Client: My target is an HTH merR-type domain-containing protein: MNTDKKFSIGEFSKKTGISIPTLHYYDEIGLLQPEKNPSSGHRIYKYQDIITLQKIISLKFLGYSLDKVANLLHESSFSVDLNESLSLHLQVLEREQEQIEQSMQAIKRVMKLVEEEEEVDSTVLFSLIYGMNTEHTHKEWTERHKLTDIVEKISKKSEEDKIALDKTFIQLSKKVKQLYGKPVEDSKVQEMIKEYIEESFSFLSEDLIQKLANTSVEELDMQELENMIPSPFTEDEQKWLNEAMEYYMKQVEME

My starting design is a 65-residue minibinder: MNYSPRYVILFFSKLVKRLFEMFLKKIREEYGGELSEEEILIEALRRTVETMLRFFRRWGGDRRS

Structure prediction before any mutation:
Amino acid sequence: MNTDKKFSIGEFSKKTGISIPTLHYYDEIGLLQPEKNPSSGHRIYKYQDIITLQKIISLKFLGYSLDKVANLLHESSFSVDLNESLSLHLQVLEREQEQIEQSMQAIKRVMKLVEEEEEVDSTVLFSLIYGMNTEHTHKEWTERHKLTDIVEKISKKSEEDKIALDKTFIQLSKKVKQLYGKPVEDSKVQEMIKEYIEESFSFLSEDLIQKLANTSVEELDMQELENMIPSPFTEDEQKWLNEAMEYYMKQVEME
Amino acid sequence: MNYSPRYVILFFSKLVKRLFEMFLKKIREEYGGELSEEEILIEALRRTVETMLRFFRRWGGDRRS
Repeated sequence: MNTDKKFSIGEFSKKTGISIPTLHYYDEIGLLQPEKNPSSGHRIYKYQDIITLQKIISLKFLGYSLDKVANLLHESSFSVDLNESLSLHLQVLEREQEQIEQSMQAIKRVMKLVEEEEEVDSTVLFSLIYGMNTEHTHKEWTERHKLTDIVEKISKKSEEDKIALDKTFIQLSKKVKQLYGKPVEDSKVQEMIKEYIEESFSFLSEDLIQKLANTSVEELDMQELENMIPSPFTEDEQKWLNEAMEYYMKQVEME
Repeated sequence: MNYSPRYVILFFSKLVKRLFEMFLKKIREEYGGELSEEEILIEALRRTVETMLRFFRRWGGDRRS
């Protein structure tokens, strides 16, 4: 009841809810070291050890590593600005939370794509995953080329709309593997191009298309953009696709 | 941002650039002695934007109801 109460490791474990193996571990690493009976060698916990354990549990709950917990327990007084230390730790946790949420959304999207598209080439799938992970690189490039407004409007599209565009890309990649080597004027090749254009345009608005057209003519660094987007296609496949696109555009212009 | 926005930007930027090059060549062949280079560039851009908007009106947004 009072500060003089002593506990065996079993009594202390029962009182605190901490397992005996965990209490052994805390003793071994120096985090919570009970006294030992000189005669038996058995651990003797005191009321103060309950207070110390409460601090350990609280700091672990906040996400501190055991090394950091040990340092904080050792301090007889806190630094001038405990709030600053907690604020920096909160920022770390907020970044980790954002990363976990991003990973979960990427996993959910991948599961849906694989389920609905039957078979997805691994190179295509990893290109899609890579793009989901490189948001920071996109942001810096986007700002430099004055595309922030466009990217923000695209990011506000529903998850279903974004998945539909991913499916369109997956279907394009399948058709590229099937049709590569055919003349670019082949009707199946041109239908592939038309379908990709239709789905891509349905994702945009008239305002976004006008902004993209104006920005692209102003010497957009296409090489930098291509380096940021790992292609699932070989150089020869990409060249063939570019020629197929050019043929399509010439046919539309003649109309 | 998501992968899809990056590919959309890349795809349309390539399309725009190819259209612009095609119109530049056509306008230079037809009007090279009559128009300045600036006038040729402005007209090529105008035709490029108009063509992109024509694609949108034909195939974009809601499909034909």

How does it sit on the target?

Consultant: The predictions give it no reliable placement. All the structures and binding effects here come from computed interfaces rather than measurements.

Client: Is the Phe55 to Glu variant predicted to be the better binder?

Consultant: Yes, predicted far better, so it becomes the best design so far. The binder now has a defined pose, with Glu55 on its second helix hydrogen-bonding to target Tyr248 and resting against Val252. A polar side chain seems to suit this spot, despite the like charge of target Glu255 nearby.

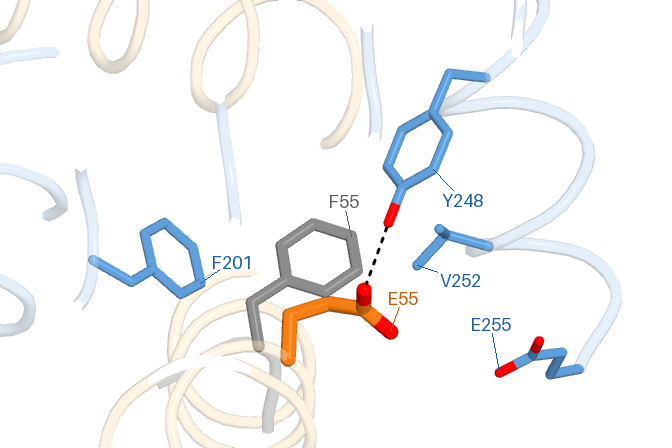
Phe55 to Glu, with the old side chain gray, the new one orange, and target Phe201, Tyr248, Val252 and Glu255 blue. Each close-up shows one of several predicted models, with close polar atoms joined by dashes; the text goes by what most predictions agree on, which may be fewer bonds.

Client: Building on that, would I regret ordering Ser4 to Asn with Pro5 to Trp?

Consultant: Not really; predicted binding is about the same, so neither is kept. On the first helix, Asn4 preserves serine's hydrogen bond to target Asp166. Trp5 still touches target Ile154 but trades Leu165 and Phe203 for Val151, perhaps an even exchange.

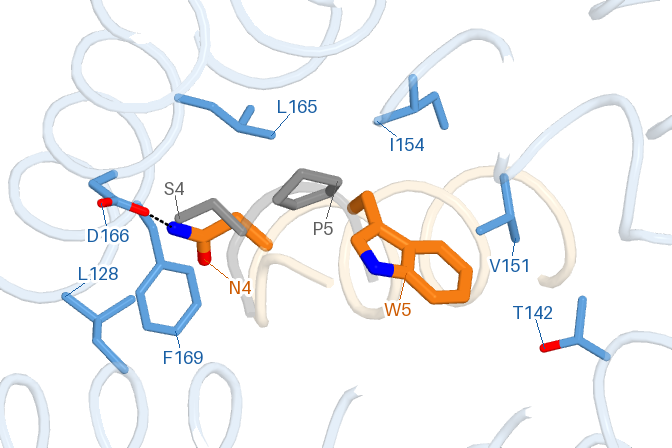
Ser4 to Asn and Pro5 to Trp, with target Val151, Ile154, Leu165 and Asp166.

Client: What's your verdict on Arg6 to Trp with Leu10 to Tyr: help, hindrance or neither?

Consultant: Neither, as modelled, and both are dropped. Trp6 replaces arginine's hydrogen bonds to target Gly131 and Thr134 with one to His138. Tyr10 stays against target Leu225 and adds a hydrogen bond to Glu226, but leaves Ile229.

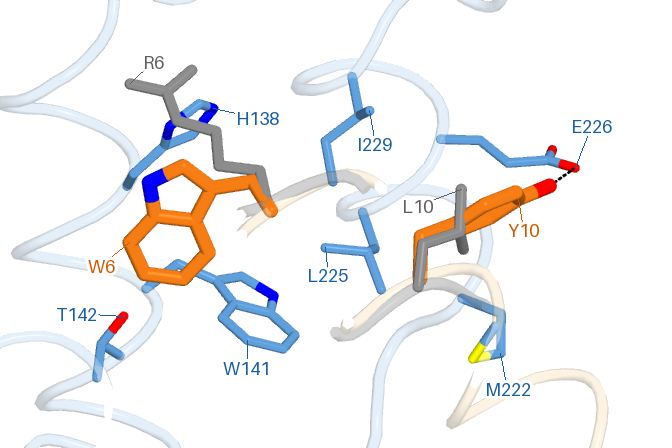
Arg6 to Trp and Leu10 to Tyr, with target His138, Trp141, Leu225 and Glu226.

Client: Any binding benefit from Phe11 to Glu with Arg63 to Pro?

Consultant: None; the pair is a predicted liability. Phe11 sits among target Ile193, Tyr196, Ile197 and Met245, a hydrophobic patch that probably disfavors a charge. The pose shifts, and Glu11 touches target Phe201 instead. In a binder loop, Pro63 also loses arginine's salt bridge to target Glu198, so either mutation could be responsible.

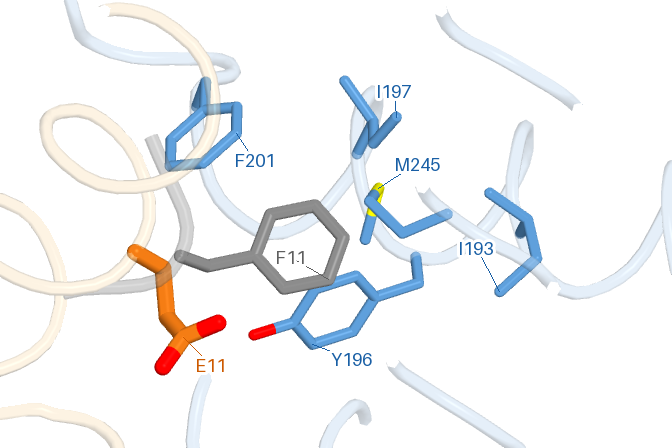
Phe11 to Glu, with target Ile193, Tyr196, Ile197, Phe201 and Met245.

Client: Is Tyr3 to Trp with Lys17 to His expected to bind better?

Consultant: No, predicted worse. Trp3 keeps target Leu128 and Phe169 but loses Ser127, Ile229 and tyrosine's hydrogen bond to the Pro230 backbone. His17 loses lysine's bond to the backbone of target Ser216. Neither replacement seems to put a donor where the original does.

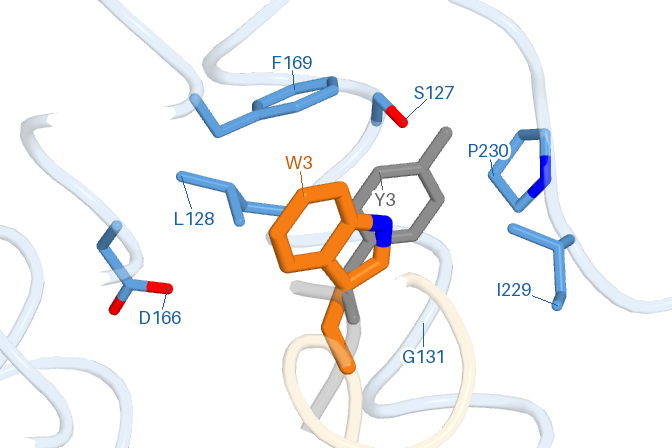
Tyr3 to Trp, with target Ser127, Leu128, Phe169, Ile229 and Pro230.

Client: Would I regret Asn2 to Trp with Lys17 to Ala?

Consultant: Probably; predicted binding gets worse. Asn2 only grazes the target, while Trp2 reaches its Gly131 and Phe169, but neighboring binder Met1 and Tyr3 lose contacts. Ala17 gives up target Ser216 and Met222. Those losses may outweigh the new packing.

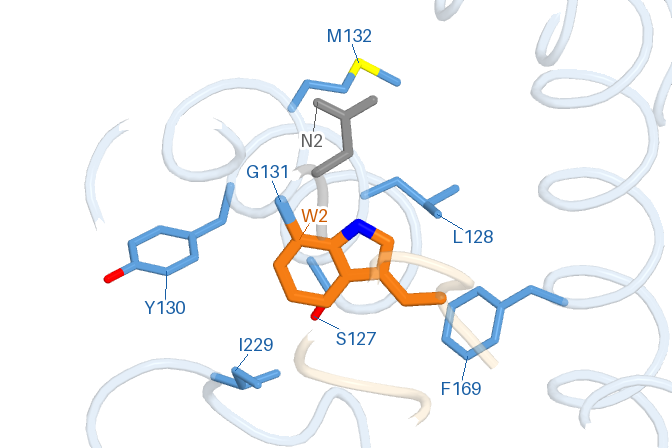
Asn2 to Trp, with the old binder overlaid on the new pose, beside target Gly131, Met132 and Phe169.

Client: Do Arg18 to Ile and Phe56 to Leu together help, hinder or do neither?

Consultant: They are a large predicted help, giving the new best design so far. Ile18, on the first helix, exchanges a salt bridge with target Glu246 for packing that extends to Met245 and Met249, plausible partners for a hydrophobic side chain. Leu56, on the second, keeps target Phe201, Glu206 and Ile209 but leaves Ser205. This variant alone cannot divide the credit.

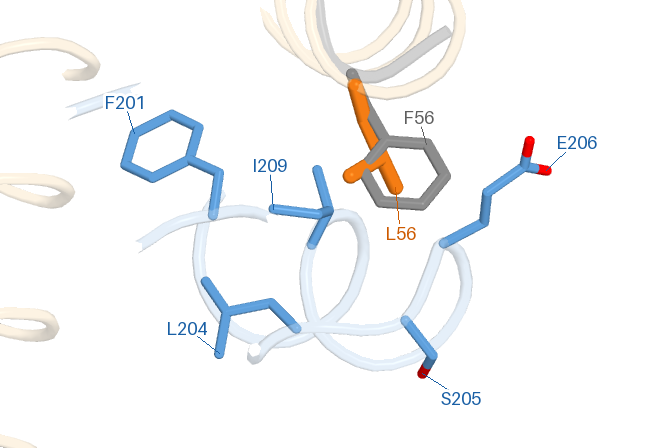
Phe56 to Leu, with target Phe201, Ser205, Glu206 and Ile209.

Client: Any gain from Leu10 to Asn with Val16 to Gln?

Consultant: None; predicted binding is far worse, and the binder no longer has a dependable pose. Leu10 ordinarily lies against target Leu225, Glu226 and Ile229, and Val16 against target Ala213 and Ser216. Making both polar probably removes hydrophobic support along the first helix.

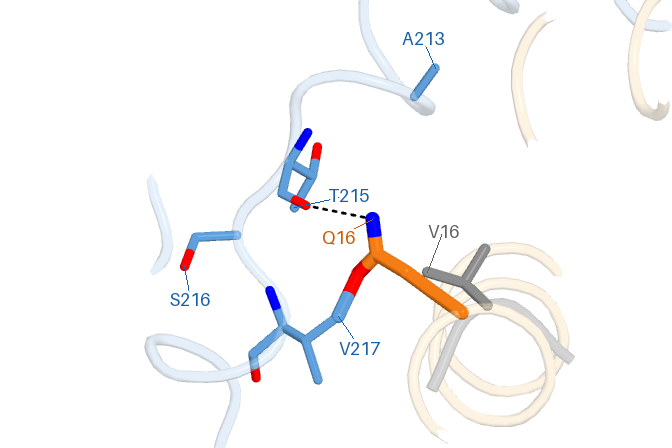
Val16 to Gln, with target Ala213, Thr215, Ser216 and Val217.

Client: Does Tyr7 to Phe with Lys26 to Arg make a better binder?

Consultant: No, it's predicted worse. Phe7 keeps target Phe169 and Tyr196 and adds Leu172 and Phe233, while Arg26 preserves the salt bridge to target Glu253. Binder Tyr3 loses its packing against target Pro230, but the contacts don't clearly explain the decline.

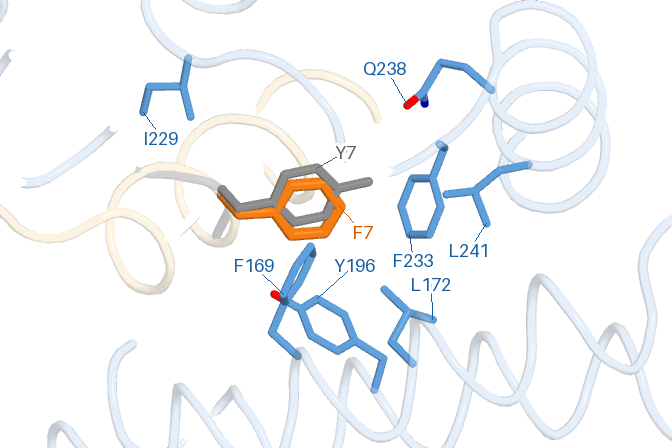
Tyr7 to Phe, with target Phe169, Leu172, Tyr196 and Phe233.

Client: Is Leu45 to Arg with Trp59 to Leu an order I'd regret?

Consultant: No, predicted binding improves, making this the best design so far. Both sit on the second helix. Arg45 trades packing against target Asn214 and Val217 for a salt bridge to Glu218. The smaller Leu59 keeps target Lys194 and Glu198 and adds Ile197. Charge pairing, a closer fit or both could explain the gain.

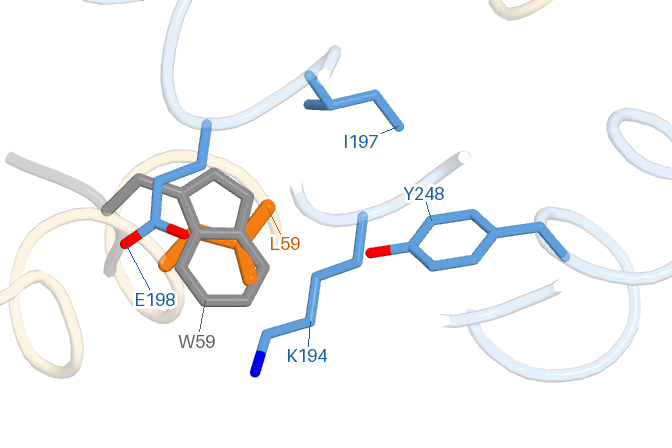
Trp59 to Leu, with target Lys194, Ile197, Glu198 and Tyr248.

Client: What's your verdict on Ser13 to Leu?

Consultant: Neither help nor hindrance is predicted, so serine stays. Ser13 touches target Met222, whereas leucine reaches target Leu147, Leu212, Thr215 and Leu220. Meanwhile binder Tyr3 leaves target Ser127 and Leu128 for other partners, which may offset the added hydrophobic contact.

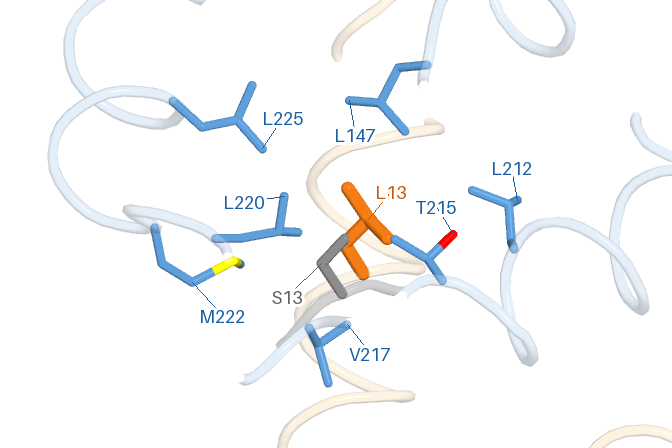
Ser13 to Leu, with target Leu147, Leu212, Thr215, Leu220 and Met222.

Client: Any benefit from Val8 to Asp with Phe11 to Trp?

Consultant: None; it's a large predicted liability. Asp8 loses valine's contact with target Ser200 and puts a charge beside hydrophobic Leu165 and Leu204. The bulkier Trp11 trades target Ile193 and Ile197 for Leu172 and Leu241. Burying a charge is probably costly, though the larger ring may contribute.

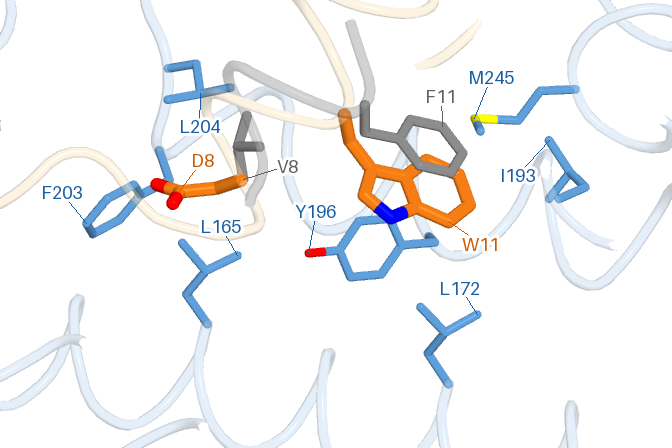
Val8 to Asp and Phe11 to Trp, with target Leu165, Leu172, Ile193, Tyr196 and Leu204.

Client: Is the Arg6 to Asn variant predicted to bind better?

Consultant: No, predicted comparable, so arginine remains. Asn6 loses the hydrogen bonds to target Gly131 and Thr134 but keeps the one to His138 and still touches Ile229. The lost bonds apparently add little overall.

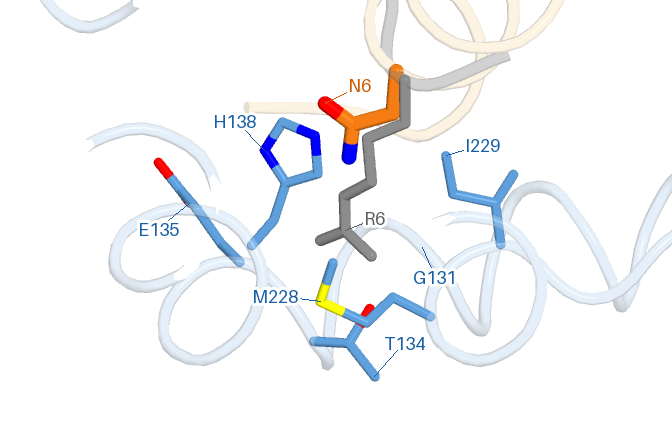
Arg6 to Asn, with target Gly131, Thr134, His138 and Ile229.

Client: Would I regret combining Ser13 to Leu with Leu56 to Phe?

Consultant: Not really; computed binding is essentially unchanged, and neither is kept. Leu13 again leaves target Met222 for the leucine-rich patch, while Phe56 adds target Ser205 and Glu206 to Phe201 and Ile209. Since Leu13 alone is neutral, phenylalanine seems tolerated here, hinting that Ile18 matters more than Leu56 in their shared gain.

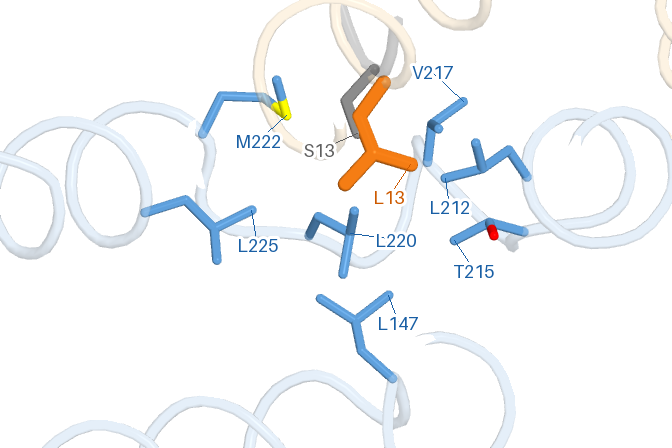
Ser13 to Leu, beside target Leu147, Leu212, Leu220 and Met222.

Client: Is Ser13 to Leu with Leu41 to Lys a help, a hindrance or neither?

Consultant: Neither, by prediction, so the best design so far stands. Leu13 swaps target Met222 for Leu212, Thr215 and Leu220. Binder position 41, on the second helix, only brushes target Glu218 with either side chain, and lysine forms no salt bridge.

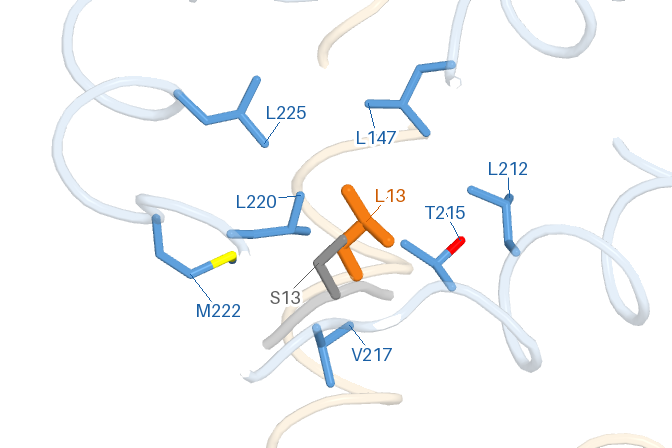
Ser13 to Leu, with target Leu212, Thr215, Leu220 and Met222.

Client: Any binding benefit from Leu10 to Tyr with Leu56 to Phe?

Consultant: None; it's predicted far worse. Tyr10 trades target Ile229 for Met222, Phe56 adds target Leu204, Ser205 and Glu206, and the pose shifts. Each mutation is tolerated in another pairing, though Tyr10 now lacks its earlier hydrogen bond to target Glu226. Perhaps this design cannot accommodate both rings, but the contacts don't settle it.

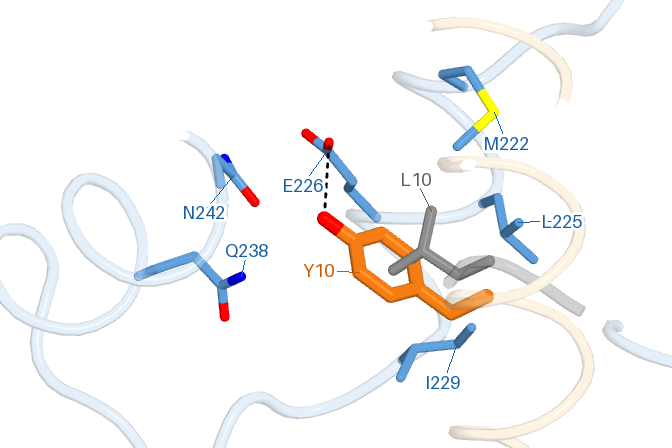
Leu10 to Tyr, with target Met222, Leu225, Glu226 and Ile229.

Client: Which design is best overall?

Consultant: The one carrying Arg18 to Ile, Leu45 to Arg, Phe55 to Glu, Phe56 to Leu and Trp59 to Leu. It has a confidently modelled interface and is predicted to bind far better than the start.

Its sequence is: MNYSPRYVILFFSKLVKILFEMFLKKIREEYGGELSEEEILIEARRRTVETMLRELRRLGGDRRS

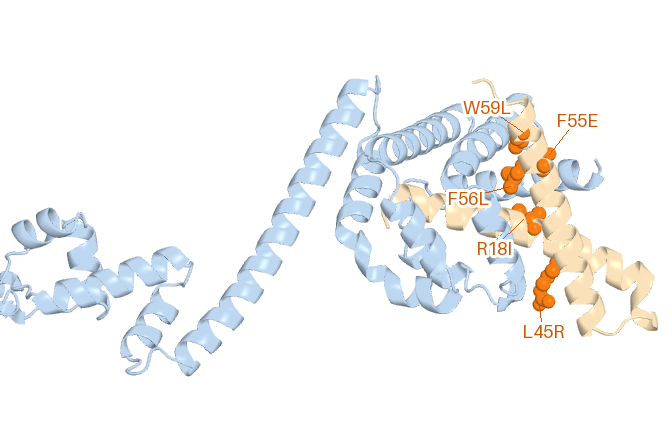
The whole final complex, with the target pale blue, the binder pale orange and side chains that differ from the start as orange spheres.

Client: So what does this target want from a binder?

Consultant: The predictions favor a hydrophobic face along the binder's first helix. Val8 meets target Leu165 and Leu204, Leu10 meets target Leu225 and Ile229, and Phe11 sits by target Tyr196 and Ile197. Further along, Val16 meets target Leu212 and Val217, and Ile18 meets target Met245 and Met249. They also favor keeping binder Tyr3, Tyr7, Lys17 and Lys26, although the evidence for all these positions comes from paired mutations.

On the second helix, the clearest preference is Glu55, hydrogen-bonded to target Tyr248. Arg45 opposite target Glu218 and Leu59 against target Ile197 are favored together, and Leu56 supplies hydrophobic contact with target Phe201 and Ile209.

Binder positions 4, 5, 6, 13 and 41 tolerate the replacements tried without predicted gain, so extra contacts alone aren't enough. The predictions argue against charged or polar side chains in the first helix's hydrophobic face, and against assuming that bulky mutations tolerated separately will be tolerated together.